# Lab notebook: a nanobody against a YdhG-like domain-containing protein

The target is a YdhG-like domain-containing protein, and the chain used here may be only one domain of it. The binder is a single-domain antibody (nanobody). Residues are numbered sequentially along each chain, not by an antibody numbering scheme.

Target sequence: MVGKLDSLTFAKKINMRKENFFQPTTSMPTTVDEYLATLPGDVRDALEKLRRTIKSIVPGAEERIAYRIPIFRLERDLVGFSAQRNPQKRLCSFYTMSPPLVKAMKKDLQNYRVSGATIHFIPEKPLPAALVKKIVRARVKELSVKARKYKS

Starting binder sequence: EVQLVESGGGLVQAGGFLRLSCELRGSTLDGYSMAWFRQAPGKEREFVAGMFLTTDYAEFVKGRFTISRDNAKSTVYLQMSSLKPEDTAIYFCARIDKSYDYRDPENVDYWGRGTQVTVSS

A model of the two together, with the target as the first chain:
Amino acid sequence: MVGKLDSLTFAKKINMRKENFFQPTTSMPTTVDEYLATLPGDVRDALEKLRRTIKSIVPGAEERIAYRIPIFRLERDLVGFSAQRNPQKRLCSFYTMSPPLVKAMKKDLQNYRVSGATIHFIPEKPLPAALVKKIVRARVKELSVKARKYKS
Amino acid sequence: EVQLVESGGGLVQAGGFLRLSCELRGSTLDGYSMAWFRQAPGKEREFVAGMFLTTDYAEFVKGRFTISRDNAKSTVYLQMSSLKPEDTAIYFCARIDKSYDYRDPENVDYWGRGTQVTVSS
């Protein structure tokens, strides 16, 4: 612990006590960075990895907080992610926002827990980057087809 | 404090329609998945429909039911059509934190009391 915590946990607790003393803990984060800062270090690291993988496919997408979660947006909402803050649960979610896509990828997703268009994971078993990229590329294609269909 | 209040159940003939409602009191729908489950006598409670950002349905629904929400009224609906006698059950509204699998009844944090749906031949 040479001026740093294992996984920065101790430094985070000190910062929480000093920096957040005057800010209500019930504040809703307004940016993705603020949202991630509310998470335990290992959960935050897993979601930052997911975030970077999504960015690698859609560097021009807007990052926003909507529905109380981080969302990537190209003209329309594309994908999102969240974490359970309960330390005992530690469940993370990747929101594909496309039930048809998840159905089409049933074989790719057979070893993952899925509810509707949402893929669940824990920080210790993150979604493989290749899987995330495949999903994001497919979502971009879906939105492109929809946009072309409604243009005159 | 948090309550789910179902309504809209009743007796209907096969092929008929019902609209179930579930009002969430003491909270907003924002940040939660909402689901409908059902339980017939002697059977386990089973998932019917759920939603957070998109909708999801059990296979037996086969396009006959539609889940929807009205955020301004903090209310979730189940529009049921082409009802069959095997749809007879108590229907329960459920709230689930968005990070949990809403198909799993063990992840439900609040259940409604249920509303009876009876479909006669």
């Amino acid at each position: 612990m040479v001026g740093k915590l294992d996984s920065l946990t101790f430094a985070k607790k000190i910062n929480m006590r000093k920096e957040n003393f005057f800010q209500p803990t019930t504040s809703m984060p307004t940016t993705v960075d603020e949202y991630l800062a509310t998470l335990p270090g290992d959960v935050r690291d897993a979601l930052e990895k997911l975030r970077r993988t999504i960015k690698s496919i859609v560097p021009g997408a807007e990052e926003r907080i909507a529905y109380r979660i981080p969302i990537f947006r190209l003209e329309r909402d594309l994908v999102g992610f969240s974490a359970q803050r309960n330390p005992q649960k530690r469940l993370c979610s990747f929101y594909t926002m496309s039930p048809p896509l998840v159905k089409a990828m049933k074989k790719d997703l057979q070893n993952y827990r899925v509810s509707g268009a949402t893929i669940h994971f824990i920080p210790e078993k993150p979604l493989p980057a290749a899987l995330v990229k495949k999903i994001v590329r497919a979502r971009v294609k879906e939105l492109s087809v929809k946009a072309r269909k409604y243009k005159s | 404090e948090v309550q789910l209040v179902e309504s809209g159940g009743g007796l209907v003939q096969a092929g008929g329609f019902l609209r179930l409602s579930c009002e969430l009191r003491g909270s907003t729908l924002d940040g939660y998945s909402m689901a409908w489950f059902r339980q017939a006598p002697g059977k386990e409670r089973e998932f019917v429909a759920g939603m957070f950002l998109t909708t999801d349905y059990a296979e037996f629904v086969k396009g006959r039911f539609t889940i929807s929400r009205d955020n301004a009224k903090s209310t979730v609906y189940l529009q049921m059509s082409s009802l069959k006698p095997e749809d007879t059950a108590i229907y329960f509204c459920a709230r689930i934190d968005k990070s949990y699998d809403y198909r799993d009844p063990e992840n439900v944090d609040y259940w409604g009391r249920g509303t009876q749906v009876t479909v006669s031949s």

Every structure and every outcome below is computed, not measured, so real binding could turn out differently.

The binder meets the target through all three of its variable loops. In CDR1, Asp30 sits against target Arg68. In CDR2, Phe52 and Leu53 cover target Tyr95, with Leu53 also reaching Tyr67 and Met97. Thr54 lies by Met97, Pro99 and Ala117, and Asp56 hydrogen-bonds to the backbone of Gly116. CDR3 does the rest: Asp97, Ser99 and Tyr100 hydrogen-bond to Gln84, Lys98 lies on Ile69, Asp101 forms a salt bridge with Arg113, and Tyr102 rests on Ser115. Each mutant below is compared with the best design so far, which at first is the starting binder.

## 1. p.Thr54Pro + p.Asp101Leu

Binding of the target by this binder after p.Thr54Pro + p.Asp101Leu is predicted to deteriorate. Neither swap is kept.

Thr54, in CDR2, lies against target Met97, Pro99 and Ala117. Asp101, in CDR3, pairs its negative charge with target Arg113. The new side chains are not placed reliably enough to read their contacts. Leucine carries no charge, so losing the salt bridge to Arg113 probably contributes, but the two swaps came together and cannot be separated.

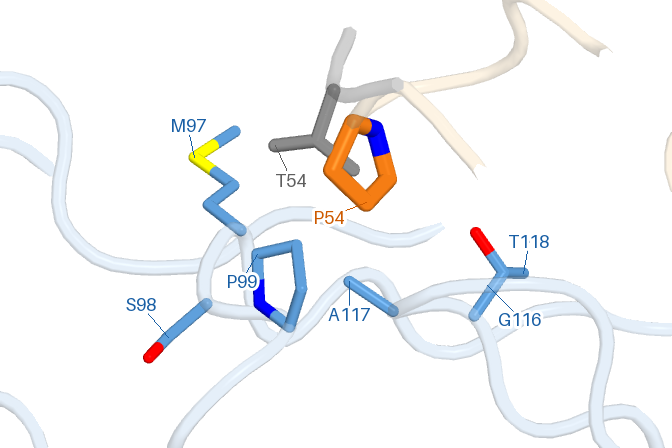
Close-up of p.Thr54Pro laid onto the earlier design's pose, near target Met97, Pro99 and Ala117, with the old side chain gray, the new one orange and the target's residues blue. The close-ups each come from a single predicted structure, whose polar contacts are dashed; a bond that most other predictions lack is treated as absent in the text.

## 2. p.Glu106Ser

Against the best design so far, p.Glu106Ser is predicted to leave the binder essentially unchanged. The swap is not carried forward.

Glu106 lies in CDR3 and has no lasting contact with the target in this design. Serine in its place only grazes target Lys89, while Phe52 gains a contact with target Tyr67. A side chain that does little at the interface can probably be exchanged at little cost, which would fit the flat result.

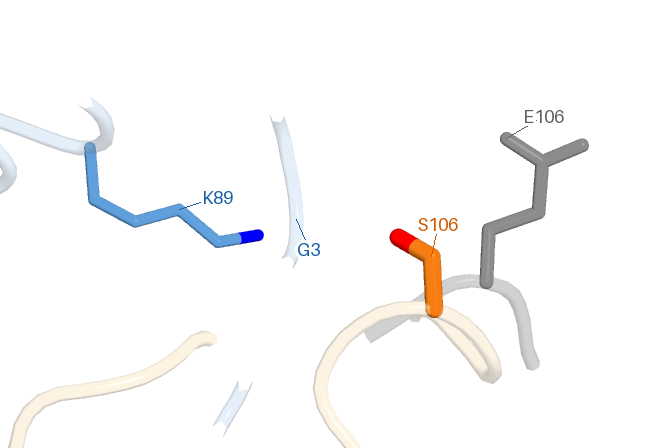
Close-up of p.Glu106Ser, with target Gly3 and Lys89 drawn.

## 3. p.Thr54Tyr

Per the model, binding after p.Thr54Tyr moves downward relative to the best design so far. Thr54 stays.

This mutant returns to the CDR2 position beside target Met97, Pro99 and Ala117, this time with a single swap. Tyrosine is much larger than threonine, and its modelled placement is too uncertain to list contacts. The likely reading is that the bulky ring does not fit easily where a small side chain sat.

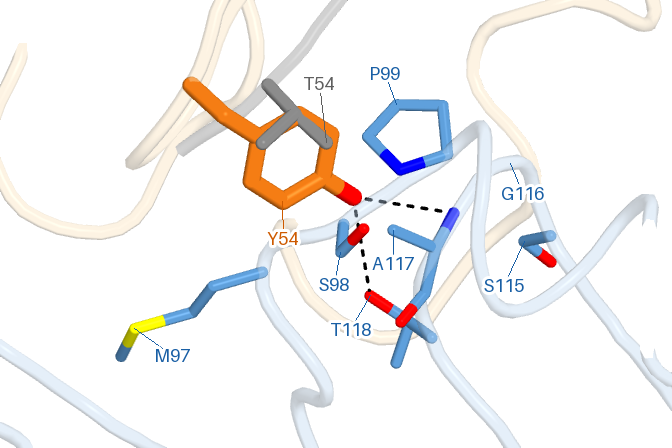
Close-up of p.Thr54Tyr, with target Met97, Pro99, Gly116 and Ala117 among the residues drawn.

## 4. p.Phe52Leu

Model output for p.Phe52Leu: impaired predicted binding to the target. Phe52 stays.

Phe52, in CDR2, lays its aromatic ring against target Tyr95. Leucine is also greasy, but it is smaller and has no ring, and the model gives it no dependable position. Since hydrophobic character is kept, the loss may come from the missing aromatic surface beside a tyrosine.

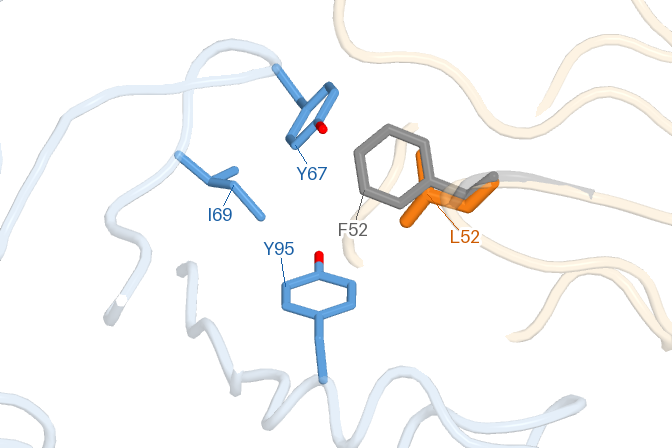
Close-up of p.Phe52Leu laid onto the earlier design's pose, with target Tyr67, Ile69 and Tyr95 drawn.

## 5. p.Asp30Gly + p.Tyr100Gly

The binder bearing p.Asp30Gly + p.Tyr100Gly is predicted to outperform the best design so far by a large margin. Both swaps are carried forward.

In CDR1, Asp30 gives up its side-chain contact with target Arg68, and Gly30 hydrogen-bonds to Arg68 through its own backbone instead. In CDR3, Tyr100 had touched target Gln84, Lys89 and Leu91, whereas Gly100 makes only slight contact there. The binder also settles differently: Tyr32 now hydrogen-bonds to target Arg85, and Asp97 reaches Arg85 too. Removing two side chains may let the loops come closer to Arg85, though which swap matters more is unresolved.

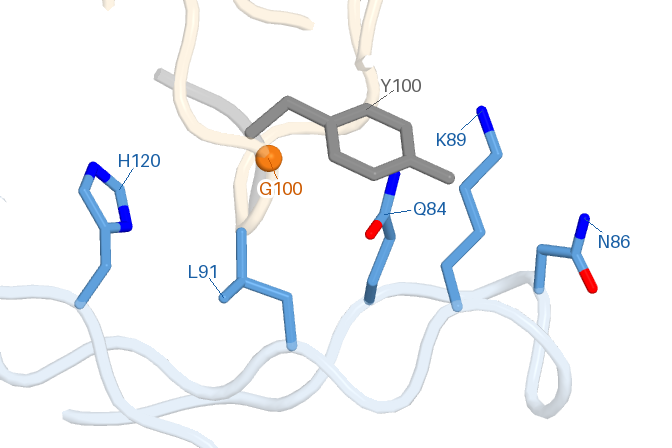
Close-up of p.Tyr100Gly, with target Gln84, Asn86, Lys89, Leu91 and His120 drawn.

## 6. p.Asp97Lys + p.Gly100Ser

Consider p.Asp97Lys + p.Gly100Ser. Relative to the best design so far, the predicted affinity of this binder for the target is lowered, and by a lot. Neither swap is kept.

Asp97, in CDR3, forms a salt bridge with target Arg85. Lys97 keeps only a faint contact with target Gln84. Ser100 does gain a hydrogen bond to Gln84, but Tyr32 loses its bond to Arg85 and Lys98 loses its contacts with Ile69 and Tyr95. Putting a positive charge where a negative one faced an arginine is the probable main fault, though Ser100 could share the blame.

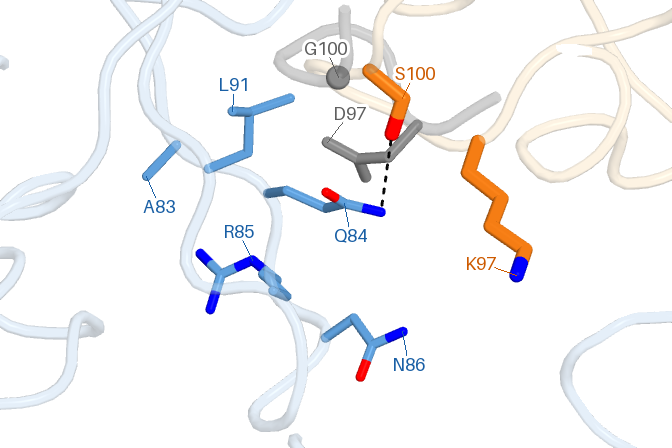
Close-up of p.Asp97Lys and p.Gly100Ser, with target Ala83, Gln84, Arg85, Asn86 and Leu91 drawn.

## 7. p.Thr54Ser

Binding of the target by this binder after p.Thr54Ser is predicted to deteriorate. Thr54 stays for now.

Ser54 still touches target Pro99 and even gains a hydrogen bond to the backbone of Ala117. Around it, however, the pose moves. Tyr32 trades its bond with target Arg85 for one with Arg68, and Asp104 in CDR3 loses its salt bridge with Arg113. The local contacts do not explain the drop; the lost salt bridge is one possible cause.

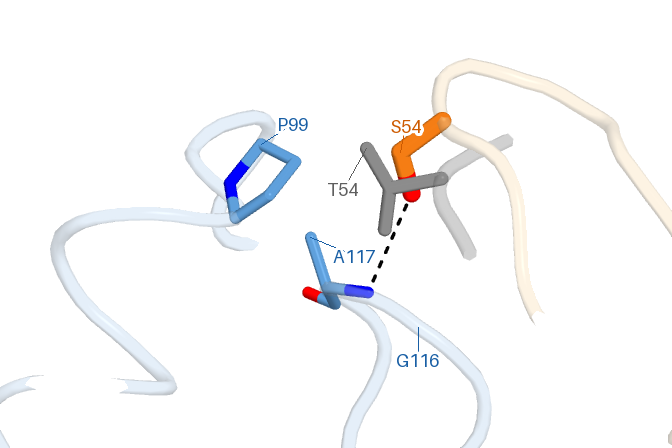
Close-up of p.Thr54Ser, with target Pro99, Gly116 and Ala117 drawn.

## 8. p.Thr54Ser + p.Lys98Tyr

Against the best design so far, p.Thr54Ser + p.Lys98Tyr is predicted to leave the binder a better one. Both swaps are carried forward.

Ser54 keeps the contact with target Pro99. Lys98, in CDR3, had lain on target Ile69 with its positive charge close to Arg85. Tyr98 instead rests on Arg68 and Arg85, and its side chain hydrogen-bonds to the backbone of Arg68. Because p.Thr54Ser alone was predicted to weaken binding, the gain points to p.Lys98Tyr. A neutral aromatic side chain probably suits a pair of arginines better than another positive charge does.

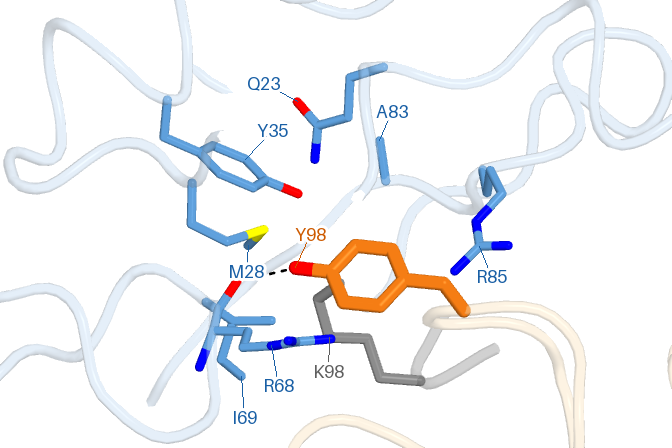
Close-up of p.Lys98Tyr, the old binder laid onto the new pose, with target Tyr35, Arg68, Ile69 and Arg85 among the residues drawn.

## 9. p.Tyr32Met + p.Asp56Asn

Per the model, binding after p.Tyr32Met + p.Asp56Asn moves sharply downward relative to the best design so far. Neither swap is kept.

Tyr32, in CDR1, hydrogen-bonds to target Arg85. Asp56, in CDR2, lies on target Ser115 and Gly116 and hydrogen-bonds to the backbone of Gly116. The new contacts cannot be read with confidence. Methionine lacks tyrosine's hydroxyl, so the bond to Arg85 is probably lost, but how the damage divides between the two positions is unknown.

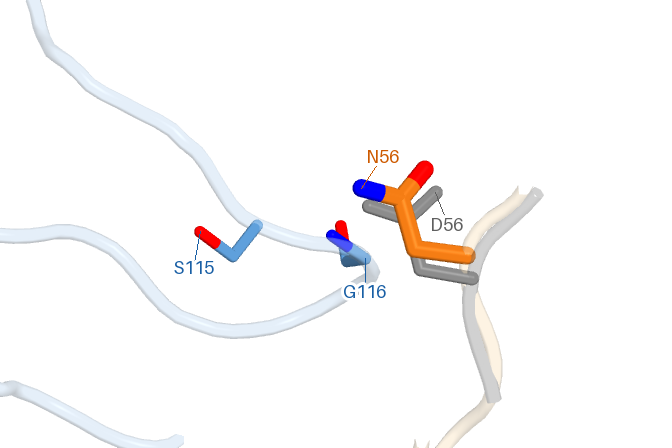
Close-up of p.Asp56Asn, with target Ser115 and Gly116 drawn.

## 10. p.Asp97Pro + p.Ser99Asp

Model output for p.Asp97Pro + p.Ser99Asp: impaired predicted binding to the target. Neither swap is kept.

Both positions are in CDR3. Asp97 hydrogen-bonds to target Gln84 and to the backbone of Asn86, and Pro97 makes no lasting contact. Ser99 gives up its hydrogen bond to target Ser82, while Asp99 turns to Gln84 and the backbone of Arg85. Proline's side chain cannot form hydrogen bonds, which is a likely part of the loss, though Asp99 may add to it.

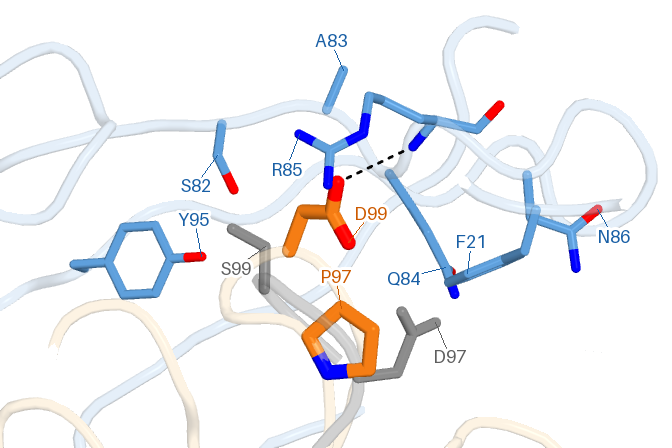
Close-up of p.Asp97Pro and p.Ser99Asp, with target Ser82, Gln84, Arg85 and Asn86 among the residues drawn.

## 11. p.Tyr102Asn + p.Asp109Ser

The binder bearing p.Tyr102Asn + p.Asp109Ser is predicted to underperform the best design so far by a wide margin. Neither swap is kept.

Tyr102, in CDR3, rests on target Ser115 and hydrogen-bonds to its backbone; Asn102 does neither. Asp109, near the end of the loop, had only brushed Arg85, and Ser109 has no lasting contact. The pose shifts, and Tyr98 loses its hold on target Arg68. Asparagine is smaller and has no ring, so losing the Tyr102 contact is the likelier cause, though the pair was not separated.

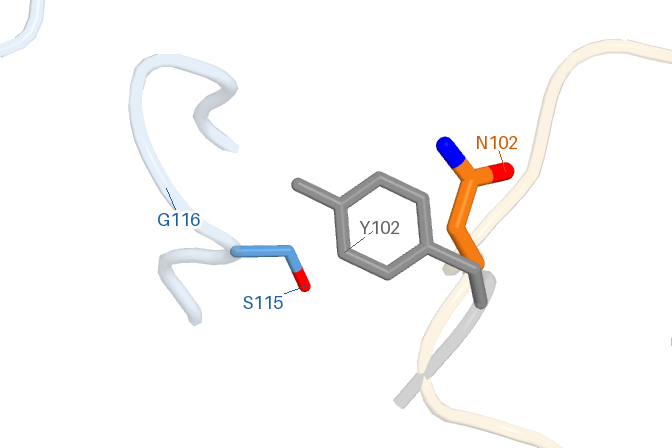
Close-up of p.Tyr102Asn, with target Ser115 and Gly116 drawn.

## 12. p.Gly30Ser

Consider p.Gly30Ser. Relative to the best design so far, the predicted affinity of this binder for the target is lowered. Gly30 stays.

Gly30, in CDR1, has only a slight contact with target Arg68, and Ser30 has none that lasts. The larger changes are in CDR3, where Tyr98 loses its hydrogen bond to the backbone of Arg68 and Asp101 moves off Arg113, while Asp97 regains contact with Arg85. How one small side chain in CDR1 leads to this is not clear from the contacts.

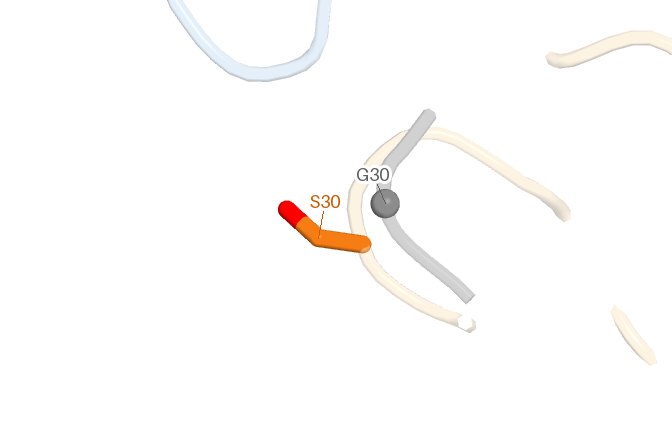
Close-up of p.Gly30Ser, where no target residue is close enough to be drawn.

## 13. p.Asp56His + p.Tyr102Pro

Binding of the target by this binder after p.Asp56His + p.Tyr102Pro is predicted to deteriorate severely. Neither swap is kept.

Asp56 and Tyr102 approach the same stretch of target from different loops: Asp56 bonds to the backbone of Gly116, Tyr102 to that of Ser115. Neither replacement has a trustworthy placement. Proline has neither ring nor hydroxyl to replace tyrosine's contacts, which probably hurts, but the share owed to His56 cannot be told.

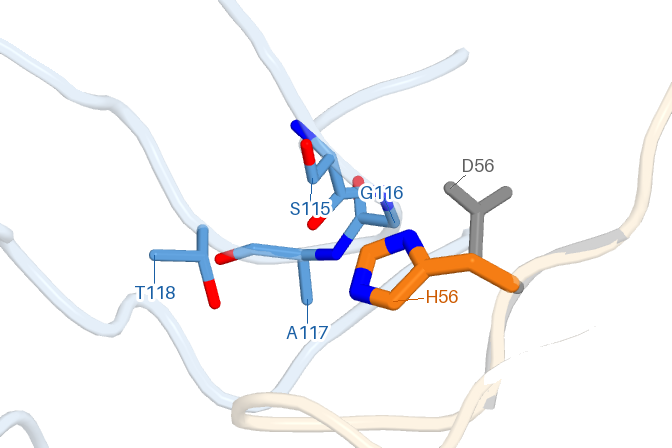
Close-up of p.Asp56His laid onto the earlier design's pose, with target Ser115, Gly116, Ala117 and Thr118 drawn.

## 14. p.Gly100Pro

Against the best design so far, p.Gly100Pro is predicted to leave the binder a much poorer one. Gly100 stays.

Gly100, in CDR3, touches target Gln84 and Leu91 only lightly. Pro100 gains contact with Ser93, Tyr95, Thr118 and His120, and Asp97 gains a salt bridge with Arg68. Yet Ser99 loses its hydrogen bond to Ser82, and Tyr98 loses its bond to the Arg68 backbone. Proline is far more rigid than glycine, which may keep the loop from holding its neighbors in place.

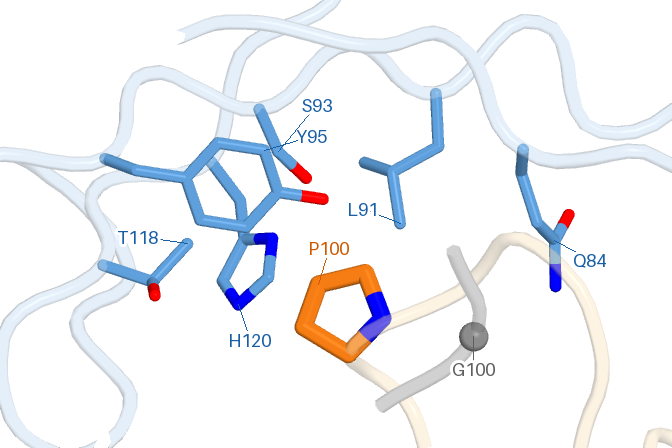
Close-up of p.Gly100Pro, with target Gln84, Leu91, Ser93, Tyr95, Thr118 and His120 drawn.

## 15. p.Asn107Asp

Per the model, binding after p.Asn107Asp moves upward relative to the best design so far. The swap is carried forward.

Asn107, in CDR3, hydrogen-bonds to target Gln84. Asp107 instead forms a salt bridge with target Lys89, taking over from Glu106, which loses its own. Nearby, Tyr98 gains a hydrogen bond to Tyr35, and Ser99 sits against Ser82 and Ala83. A negative charge facing a lysine is the plausible source of the gain.

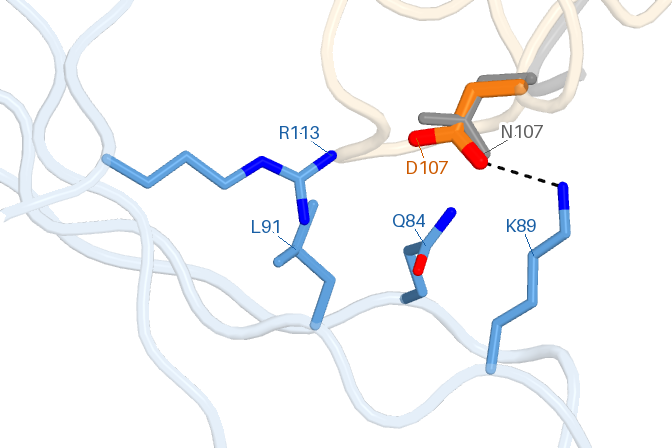
Close-up of p.Asn107Asp, with target Gln84, Lys89, Leu91 and Arg113 drawn.

## The final design

The last mutant is the best overall, and is predicted to bind far better than the starting binder. It carries p.Asp30Gly, p.Thr54Ser, p.Lys98Tyr, p.Tyr100Gly and p.Asn107Asp.

Final binder sequence: EVQLVESGGGLVQAGGFLRLSCELRGSTLGGYSMAWFRQAPGKEREFVAGMFLSTDYAEFVKGRFTISRDNAKSTVYLQMSSLKPEDTAIYFCARIDYSGDYRDPEDVDYWGRGTQVTVSS

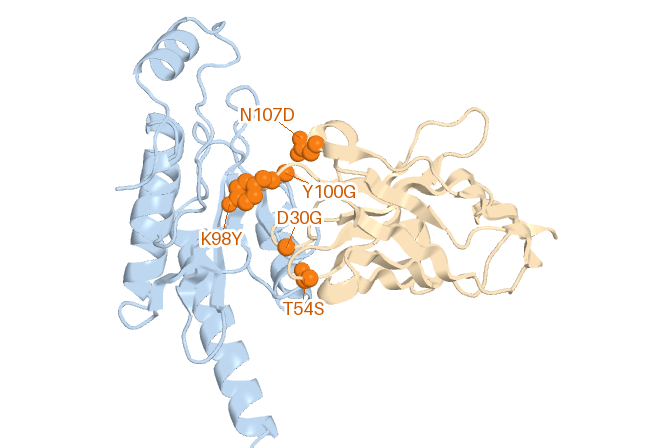
The whole final complex, with the target pale blue, the binder pale orange and the side chains that differ from the start shown as orange spheres.

## What this target wants from a binder

The predictions favor a binder that covers the target's greasy patch with CDR2 and answers its positive charges with CDR3. At position 52 they favor an aromatic ring against target Tyr67, Ile69 and Tyr95, since leucine alone was predicted to do worse. Leu53 supports it on Tyr67 and Met97. Position 54 favors a small side chain near Pro99: tyrosine was predicted to hurt, and serine appears only in a better design alongside Tyr98.

In CDR3, tyrosine at 98 is favored over lysine, lying across target Arg68 and Arg85. Aspartate at 107 is favored over asparagine, facing Lys89. Asp101 and Asp104 both pair with Arg113; leucine at 101 fared worse, though only alongside another swap. Ser99 is best left to bond with Ser82.

Asp56 and Tyr102 hold the backbone of Gly116 and Ser115. Every mutant that changed either was predicted to be far worse, but always with a second swap, so the case for keeping them is strong without being isolated. The same doubt covers Asp97, where lysine and proline both appeared in losing pairs.

Glycine is favored over serine at 30 and over proline at 100, even though proline touched more of the target. What the predictions advise avoiding, then, is added positive charge near the arginines, bulk at 54, rigidity at 100, and the assumption that more contact means better binding.